The target is an antitoxin SocA-like Panacea domain-containing protein: MQLSFSHKKATQALNFFARAAGGKINKMKALKLIYFADRYHLRSYGRPITNDTYFAMKFGPVASQCLNLLNENEDYTAPEENKYRQAFLERENNEHYASKAAVNETVLSQTDLESLNYAWENYKDKDQFELAEETHRFPEWQQHKAALDSELATRRFMSYLDFLENPEQGVEKLPLLTEEIKEDLAEELHSLQAVESIWS

The starting binder is a nanobody: DVQLQESGGGLVQAGGSLRLSCAASGSIDEFAFLGWWRQAPGKEREFVARILILRITKLADSVKGRFTISIDSAENTLALQMNRLKPEDTAVYYCFAFRGYEYWGQGTQVTVSS

Folding the sequences together gives this model.
């Protein structure tokens, strides 16, 4: 399932985490925090924040367009996306980026901010490798483990529908979804994609 | 601290109509979906109807064609219009809302006499 990527929300979400971390943050850590926030918003509100394309990789789920923004990779980002990012984020090295400006909260909804705060408060004390290991406990990544371990693939596409699956007891920090709630959230997500197709 | 409060319950003869309302303490548009469940004495709570943020509805088979669910964003309320009521519709009706957590009202009694 594909949605239209929001580079403004992605930039401001990444900016939120850099500022929460004291002005700069590890890139891999920030990408895991984006994943936890998108997962929260999807399971709570039936839609993601950034509409990014997720891939399962060795070190967990990756918001691929957020990664492209942080790597400043002109082959995979549009000029307007780079211009917007440049106003708020600055690459420090291969592993870190920094905030250049205050978060523009007019871009982020209250539910977006709620989700970003959830991700930060629950995961801020773990480093990038501990966070990667945490993500390995989620079924939406686990279903791809064999393909990744075989080295026949370096990445596997992740569907947002799979983010609605419940992990093993004790892994999920949110309430587990009943089957009826999962079905209603899935219908909400499908309806959003239908609406986006009409508008795009 | 989400609070849901039902109103509009009561006693009605079979074939009659009632309209239930549910007022929410926060903005009703911030929920992923809202709905109505009911529980008859000695029975499990059962699904009645729900409405998604895009106003797509689902109703239990037993109430299709008789019940209508709606949201009034201006009044910040969820409604259930119940027509052609039957004695088997007798139950406590609960307002339900989902926003990462399940939120339930206290319930309102609906009694349909034959």
């Amino acid at each position: 399932m594909q949605l239209s990527f929001s580079h403004k929300k992605a930039t401001q979400a990444l900016n939120f985490f850099a500022r929460a971390a004291g002005g700069k943050i590890n890139k891999m850590k920030a990408l895991k925090l984006i994943y936890f926030a998108d997962r929260y918003h999807l399971r709570s509100y039936g839609r993601p924040i950034t509409n990014d394309t997720y891939f399962a990789m060795k070190f967990g789920p990756v918001a691929s367009q957020c990664l492209n923004l942080l790597n400043e990779n002109e082959d995979y980002t549009a000029p307007e996306e780079n211009k917007y990012r440049q106003a708020f984020l600055e690459r420090e090295n291969n592993e870190h980026y920094a905030s250049k400006a205050a978060v523009n909260e007019t871009v982020l909804s209250q539910t977006d901010l709620e989700s970003l705060n959830y991700a930060w408060e629950n995961y801020k004390d773990k480093d990038q490798f501990e966070l990667a290991e945490e993500t390995h406990r989620f079924p939406e990544w686990q279903q791809h483990k064999a393909a990744l371990d075989s080295e026949l693939a370096t990445r596997r596409f992740m569907s947002y529908l799979d983010f609605l699956e419940n992990p093993e007891q004790g892994v999920e920090k949110l309430p587990l979804l009943t089957e009826e709630i999962k079905e209603d959230l899935a219908e909400e997500l499908h309806s959003l994609q239908a609406v986006e197709s009409i508008w795009s | 601290d989400v609070q849901l409060q039902e109103s509009g319950g009561g006693l009605v003869q079979a074939g009659g109509s009632l309209r239930l309302s549910c007022a929410a303490s926060g903005s009703i548009d911030e929920f992923a979906f809202l709905g109505w469940w009911r529980q008859a004495p000695g029975k499990e709570r059962e699904f009645v109807a729900r409405i998604l943020i895009l106003r797509i509805t689902k109703l239990a088979d037993s109430v299709k064609g008789r019940f209508t669910i709606s949201i009034d964003s201006a009044e910040n309320t969820l409604a259930l219009q119940m027509n052609r009521l039957k004695p088997e519709d007798t139950a406590v009706y609960y307002c339900f809302a989902f926003r990462g957590y399940e939120y339930w009202g206290q319930g309102t009694q609906v009694t349909v006499s034959s």

Residues are numbered sequentially along each chain, not by an antibody scheme. The site centres on an acidic target helix, where Glu180, Asp184, Glu187 and Glu188 lie alongside hydrophobic Ile181 and Leu185, and extends to Ser44, Tyr45 and Pro175. Every structure and outcome here is computed, and none is measured. The baseline is the best design so far.

## Design 1: positions 33 and 98

The binder's Phe33, in CDR1, rests against target Ile181, Asp184 and Leu185. Its Phe98, in CDR3, meets Ser44, Ile181 and Leu185. What would you expect Phe33 to Ile and Phe98 to Tyr to do to binding?

They greatly strengthen predicted binding, and both enter the baseline. Tyr98 keeps the ring's contacts and adds a hydrogen bond to the backbone of target Arg43, while Ile33 gives up Leu185. The new hydroxyl may anchor CDR3, though neither mutation can be credited alone.

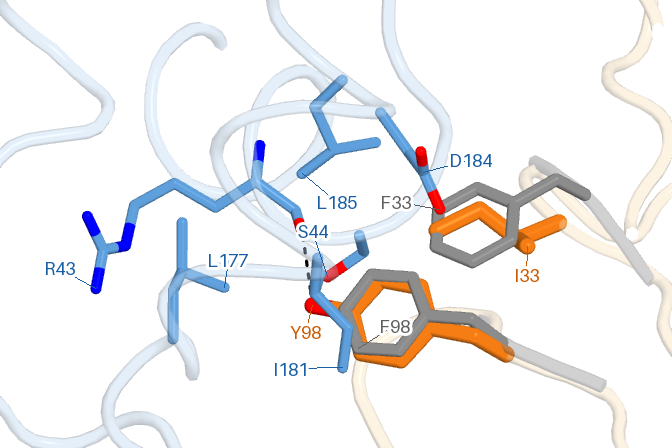
Phe33 to Ile and Phe98 to Tyr near target Arg43, Ile181 and Asp184, with old side chains gray, new ones orange and target residues blue. Only one of the repeated predictions is pictured each time, with dashes for its possible hydrogen bonds; a bond that most other predictions lack is treated as absent in the text.

## Design 2: position 52

Leu52, in CDR2, lies against target Asp184, Glu187 and Glu188. Does Leu52 to Met enhance predicted affinity?

No, predicted affinity falls sharply. Met52 loses the Glu187 contact, suggesting that branched leucine fits this stretch of helix better than a flexible, unbranched chain.

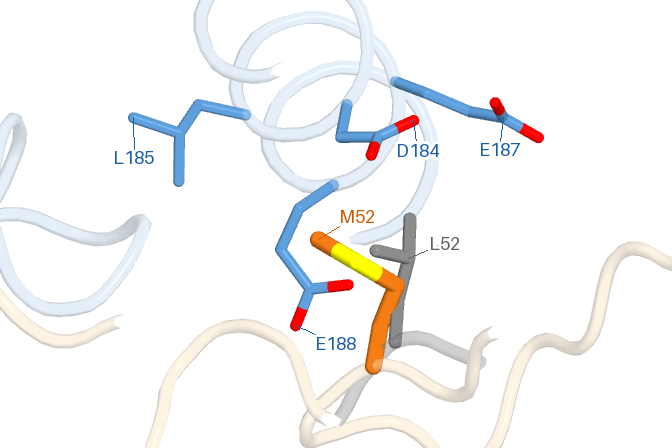
Leu52 to Met beside target Asp184, Glu187 and Glu188.

## Design 3: positions 30 and 54

Glu30, in CDR1, grazes target Tyr45. Leu54, in CDR2, contacts target Glu188, Ser191 and Leu192, and its backbone hydrogen-bonds to Glu188. Do Glu30 to Ile and Leu54 to Asp improve on the baseline?

No, modelled binding declines. Ile30 still only grazes Tyr45. Asp54 hydrogen-bonds to Ser191 but brings negative charge close to Glu188. That repulsion may outweigh the links that binder Arg99 gains to target Tyr45 and Glu114.

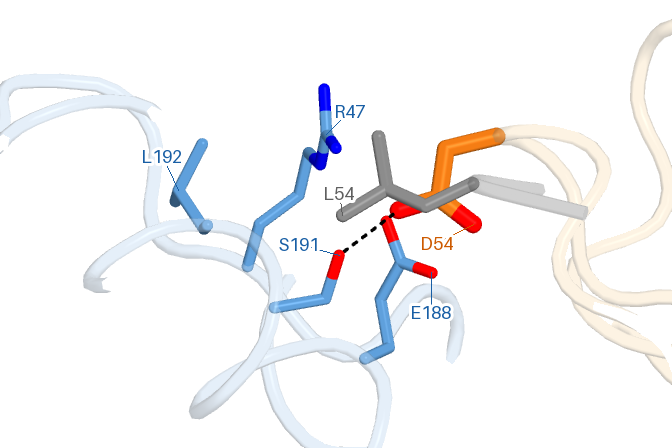
Leu54 to Asp beside target Glu188, Ser191 and Leu192.

## Design 4: positions 98 and 100

Tyr98 bonds to the target's Arg43 backbone and leans on Ser44, Ile181 and Leu185. Nearby in CDR3, Gly100 skims target Ser44 and Pro175. What might Tyr98 to Glu and Gly100 to Leu do?

They are predicted to weaken binding greatly, and the binder cannot be placed reliably. A charge facing hydrophobic residues or crowding at position 100 could be responsible.

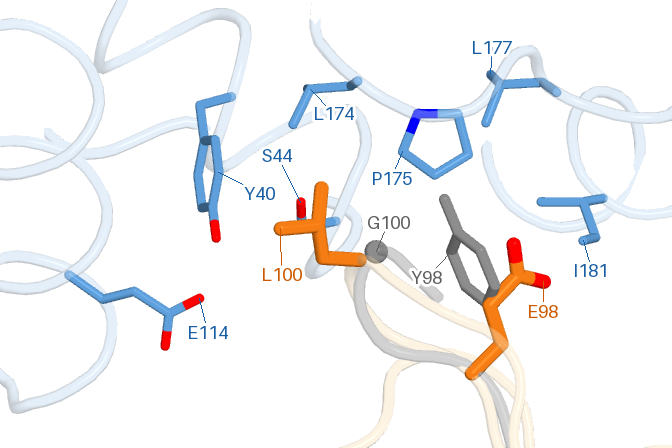
Tyr98 to Glu and Gly100 to Leu, laid onto the earlier pose, near target Ser44, Pro175 and Ile181.

## Design 5: positions 53 and 56

In CDR2, Ile53 brushes target Tyr45, Arg47 and Glu188, while Ile56 sits against Glu187 and Ser191. Do Ile53 to Ala and Ile56 to Asn enhance computed affinity?

Yes, computed affinity rises, and both are carried forward. Asn56 hydrogen-bonds to Glu187, and binder Arg55 gains a salt bridge to Glu188 as Leu54 lets go of Glu188 and Ser191. Polar partners plausibly suit this acidic surface.

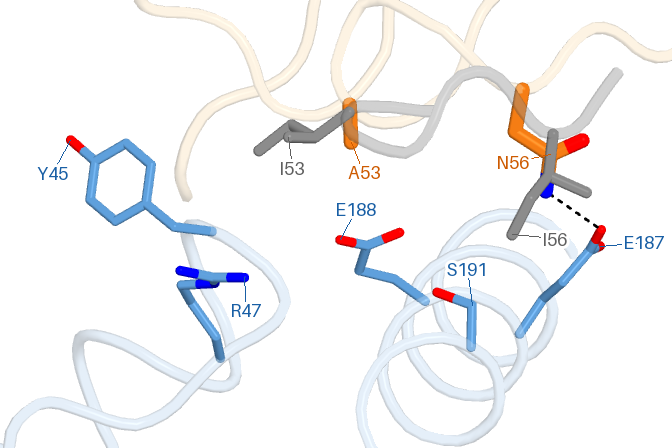
Ile53 to Ala and Ile56 to Asn near target Tyr45, Glu187 and Glu188.

## Design 6: positions 30 and 100

Binder Glu30 just reaches target Tyr45, and Gly100 skims target Arg43, Ser44 and Pro175. Compared with the baseline, does modelled binding improve with Glu30 to Gln and Gly100 to Arg?

No, it declines steeply in the model. Gln30 stays peripheral, while Arg100 hydrogen-bonds to target Tyr40, contacts Leu174 and forms a salt bridge with Glu114. Binder Asn56 loses its bond to Glu187, but the contacts do not readily explain so large a drop.

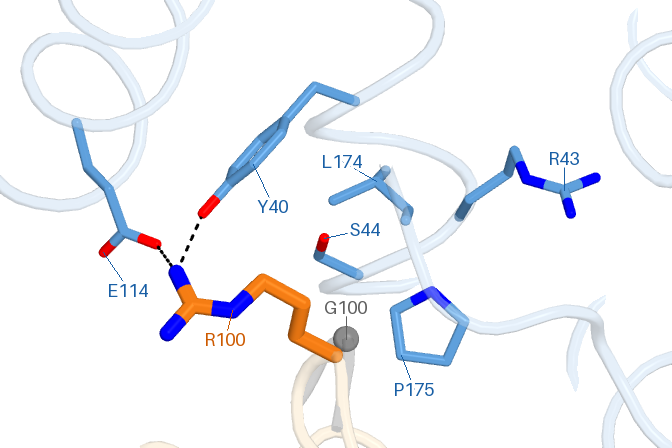
Gly100 to Arg among target Tyr40, Glu114 and Leu174.

## Design 7: positions 33 and 98

Binder Ile33 touches target Ile181 and Asp184, and Tyr98 bonds to the target's Arg43 backbone. What would you expect from Ile33 to Phe and Tyr98 to Phe?

Predicted binding is much weaker. Phe33 reaches target Leu185 and Phe98 adds Leu177, but the Arg43 bond disappears, as do the polar links from binder Arg55 and Asn56. Extra hydrophobic contact apparently cannot replace them.

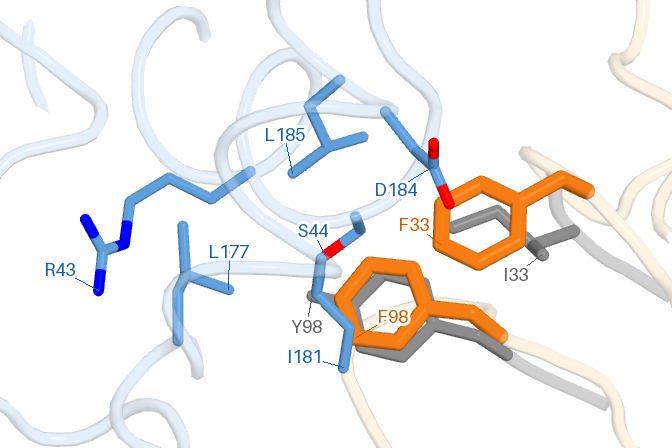
Ile33 to Phe and Tyr98 to Phe near target Arg43, Leu177 and Leu185.

## Design 8: positions 100 and 101

In CDR3, Gly100 lightly touches target Arg43, Ser44 and Pro175, and Tyr101 rests on Pro175. Do Gly100 to Phe and Tyr101 to Phe enhance predicted affinity?

No, predicted affinity is greatly diminished, and no dependable pose emerges. Every larger residue tried at position 100 accompanies a steep decline, so glycine's size or flexibility may matter, although it never changes alone.

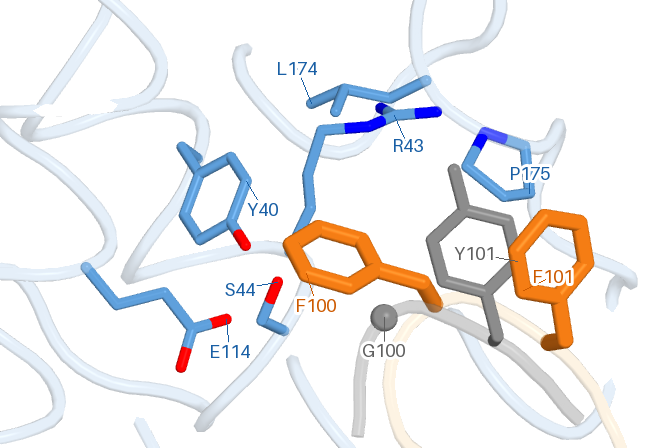
Gly100 to Phe and Tyr101 to Phe near target Tyr40, Ser44 and Pro175.

## Design 9: positions 33 and 52

Binder Ile33 covers target Ile181 and Asp184, and binder Leu52 continues along Asp184, Glu187 and Glu188. Do Ile33 to Ala and Leu52 to Phe improve on the baseline?

No, computed binding is far poorer, and the binder's placement is uncertain. Alanine may leave a gap, or phenylalanine may crowd the helix.

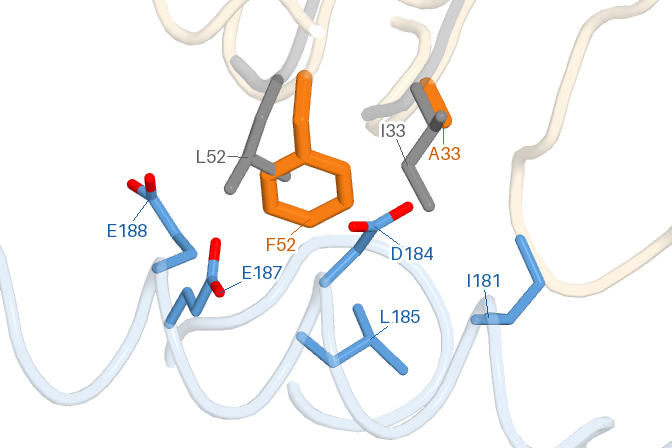
Ile33 to Ala and Leu52 to Phe along target Ile181, Asp184 and Glu188.

## Design 10: positions 50 and 55

In CDR2, Arg50 forms salt bridges with target Asp184 and Glu187, as Arg55 does with Glu188. What should Arg50 to Asn and Arg55 to Ser do to binding, if anything?

They weaken predicted binding. Asn50 hydrogen-bonds to Asp184, and Ser55 to target Glu188, Ser191 and the Glu187 backbone. These neutral bonds seem an incomplete substitute for positive charge against an acidic helix.

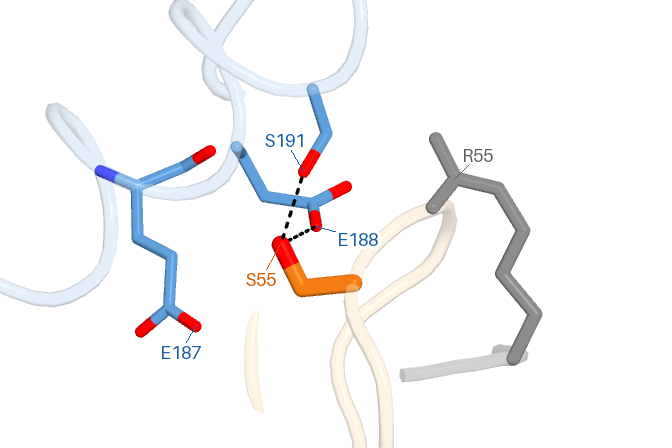
Arg55 to Ser, with the old binder laid onto the new pose, near target Glu187, Glu188 and Ser191.

## Design 11: position 52

The binder's Leu52 spans target Asp184, Glu187 and Glu188. Does the Leu52 to Gly variant show enhanced affinity in the model?

No, modelled affinity is diminished. Gly52 only brushes Glu188, and binder Arg55 and Asn56 lose their polar links. As with methionine, the Glu187 contact goes, which again points to leucine's shape.

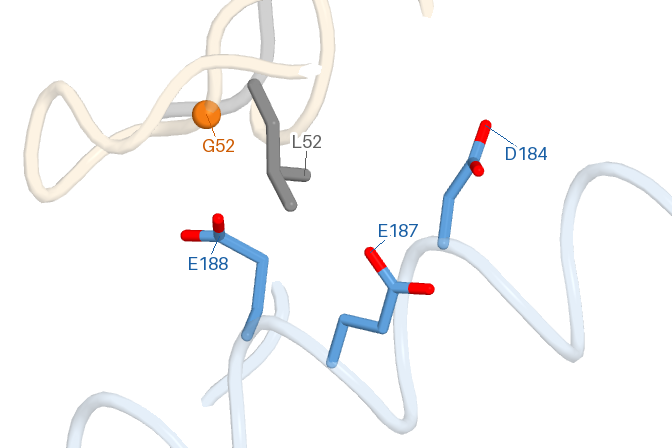
Leu52 to Gly beside target Asp184, Glu187 and Glu188.

## Design 12: position 30

The binder's Glu30 makes only glancing contact with target Tyr45. Does Glu30 to Leu improve predicted binding?

Yes, predicted binding improves, and Leu30 joins the baseline. It settles against target Gln110, while binder Arg99 gains a hydrogen bond to Tyr45 and a salt bridge to Glu114. Added packing and the removal of a negative charge may both help. Ile and Gln also remove that charge, but their companion mutations may mask any benefit.

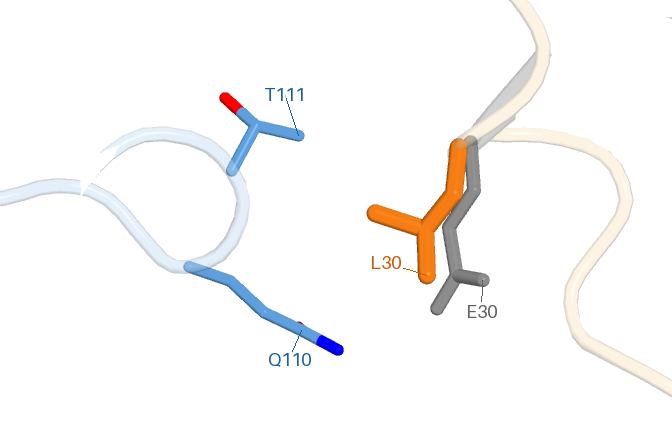
Glu30 to Leu beside target Gln110 and Thr111.

## Design 13: positions 32 and 96

Ala32, in CDR1, sits against target Tyr45, and Phe96, in CDR3, against Ile181. What would you expect of Ala32 to Phe and Phe96 to Leu?

They weaken computed binding considerably. Phe32 extends to target Leu185 and Glu188, but Leu96 makes no lasting contact and binder Leu30 leaves Gln110. The new ring may displace CDR1, or uncovering Ile181 may be costly.

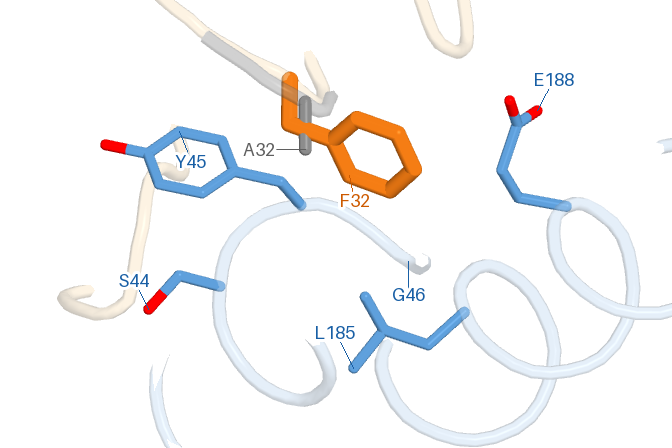
Ala32 to Phe among target Tyr45, Leu185 and Glu188.

## Design 14: position 33

Binder Ile33 nestles against target Ile181 and Asp184. Does Ile33 to Pro enhance predicted affinity?

No, predicted affinity drops sharply. Pro33 keeps both partners, but binder Ala32 loses Tyr45, Leu30 shifts from Gln110 to Thr111, and Arg55 loses its salt bridge. Proline's constrained backbone may disturb the surrounding fit.

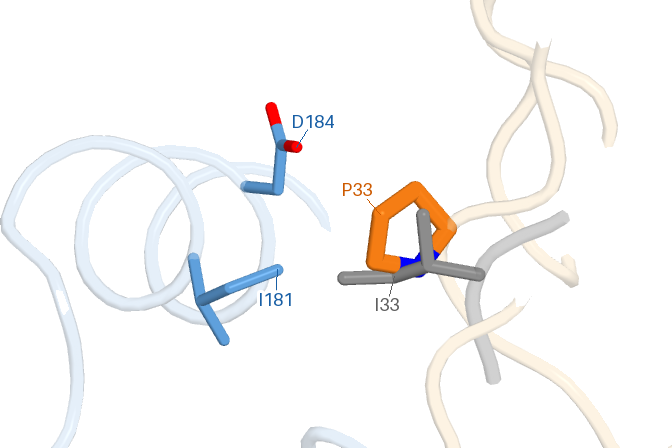
Ile33 to Pro beside target Ile181 and Asp184.

## Design 15: positions 33 and 101

Binder Ile33 meets target Ile181 and Asp184, while Tyr101 lies over target Pro175. Do Ile33 to Gln and Tyr101 to Met improve on the baseline?

No, modelled binding declines greatly, leaving no trustworthy pose to inspect. A polar group beside Ile181 or the missing ring over Pro175 could contribute.

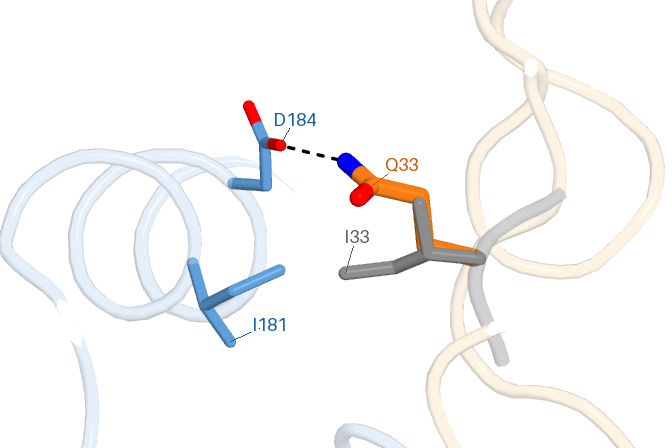
Ile33 to Gln beside target Ile181 and Asp184.

## What the predictions favor

The best is design 12, with far stronger predicted binding than the start and a confidently modelled interface. It carries Glu30 to Leu, Phe33 to Ile, Ile53 to Ala, Ile56 to Asn and Phe98 to Tyr.

Its sequence is: DVQLQESGGGLVQAGGSLRLSCAASGSIDLFAILGWWRQAPGKEREFVARILALRNTKLADSVKGRFTISIDSAENTLALQMNRLKPEDTAVYYCFAYRGYEYWGQGTQVTVSS

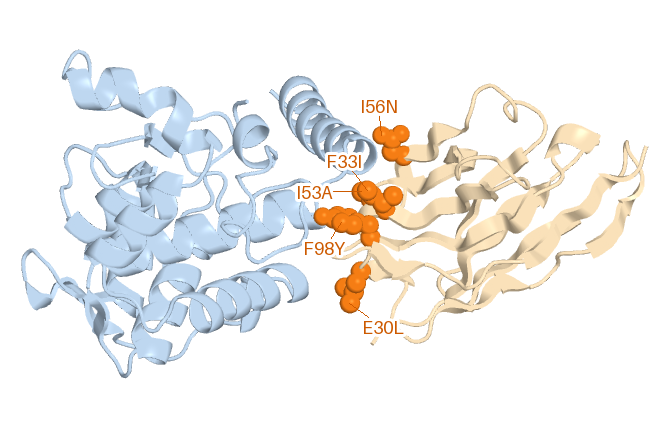
The final complex, with the target pale blue, the binder pale orange and side chains that differ from the start as orange spheres.

The predictions favor a binder that covers target Ile181 with Ile33, Phe96 and Tyr98, the tyrosine also bonding to the target's Arg43 backbone. Along the acidic helix, they favor positive Arg50 and Arg55, polar Asn56 and branched, hydrophobic Leu52. At the edge, Leu30 suits target Gln110. Small residues at binder positions 32, 53 and 100, and Tyr101 over target Pro175, also appear worth keeping, although only positions 30, 33 and 52 are tested alone.

The predictions argue against proline at binder position 33 and, less directly, against negative charge near target Glu188 or Ile181, bulk at position 100, and trading salt bridges for neutral hydrogen bonds. Added contacts do not reliably help when existing ones are lost in exchange.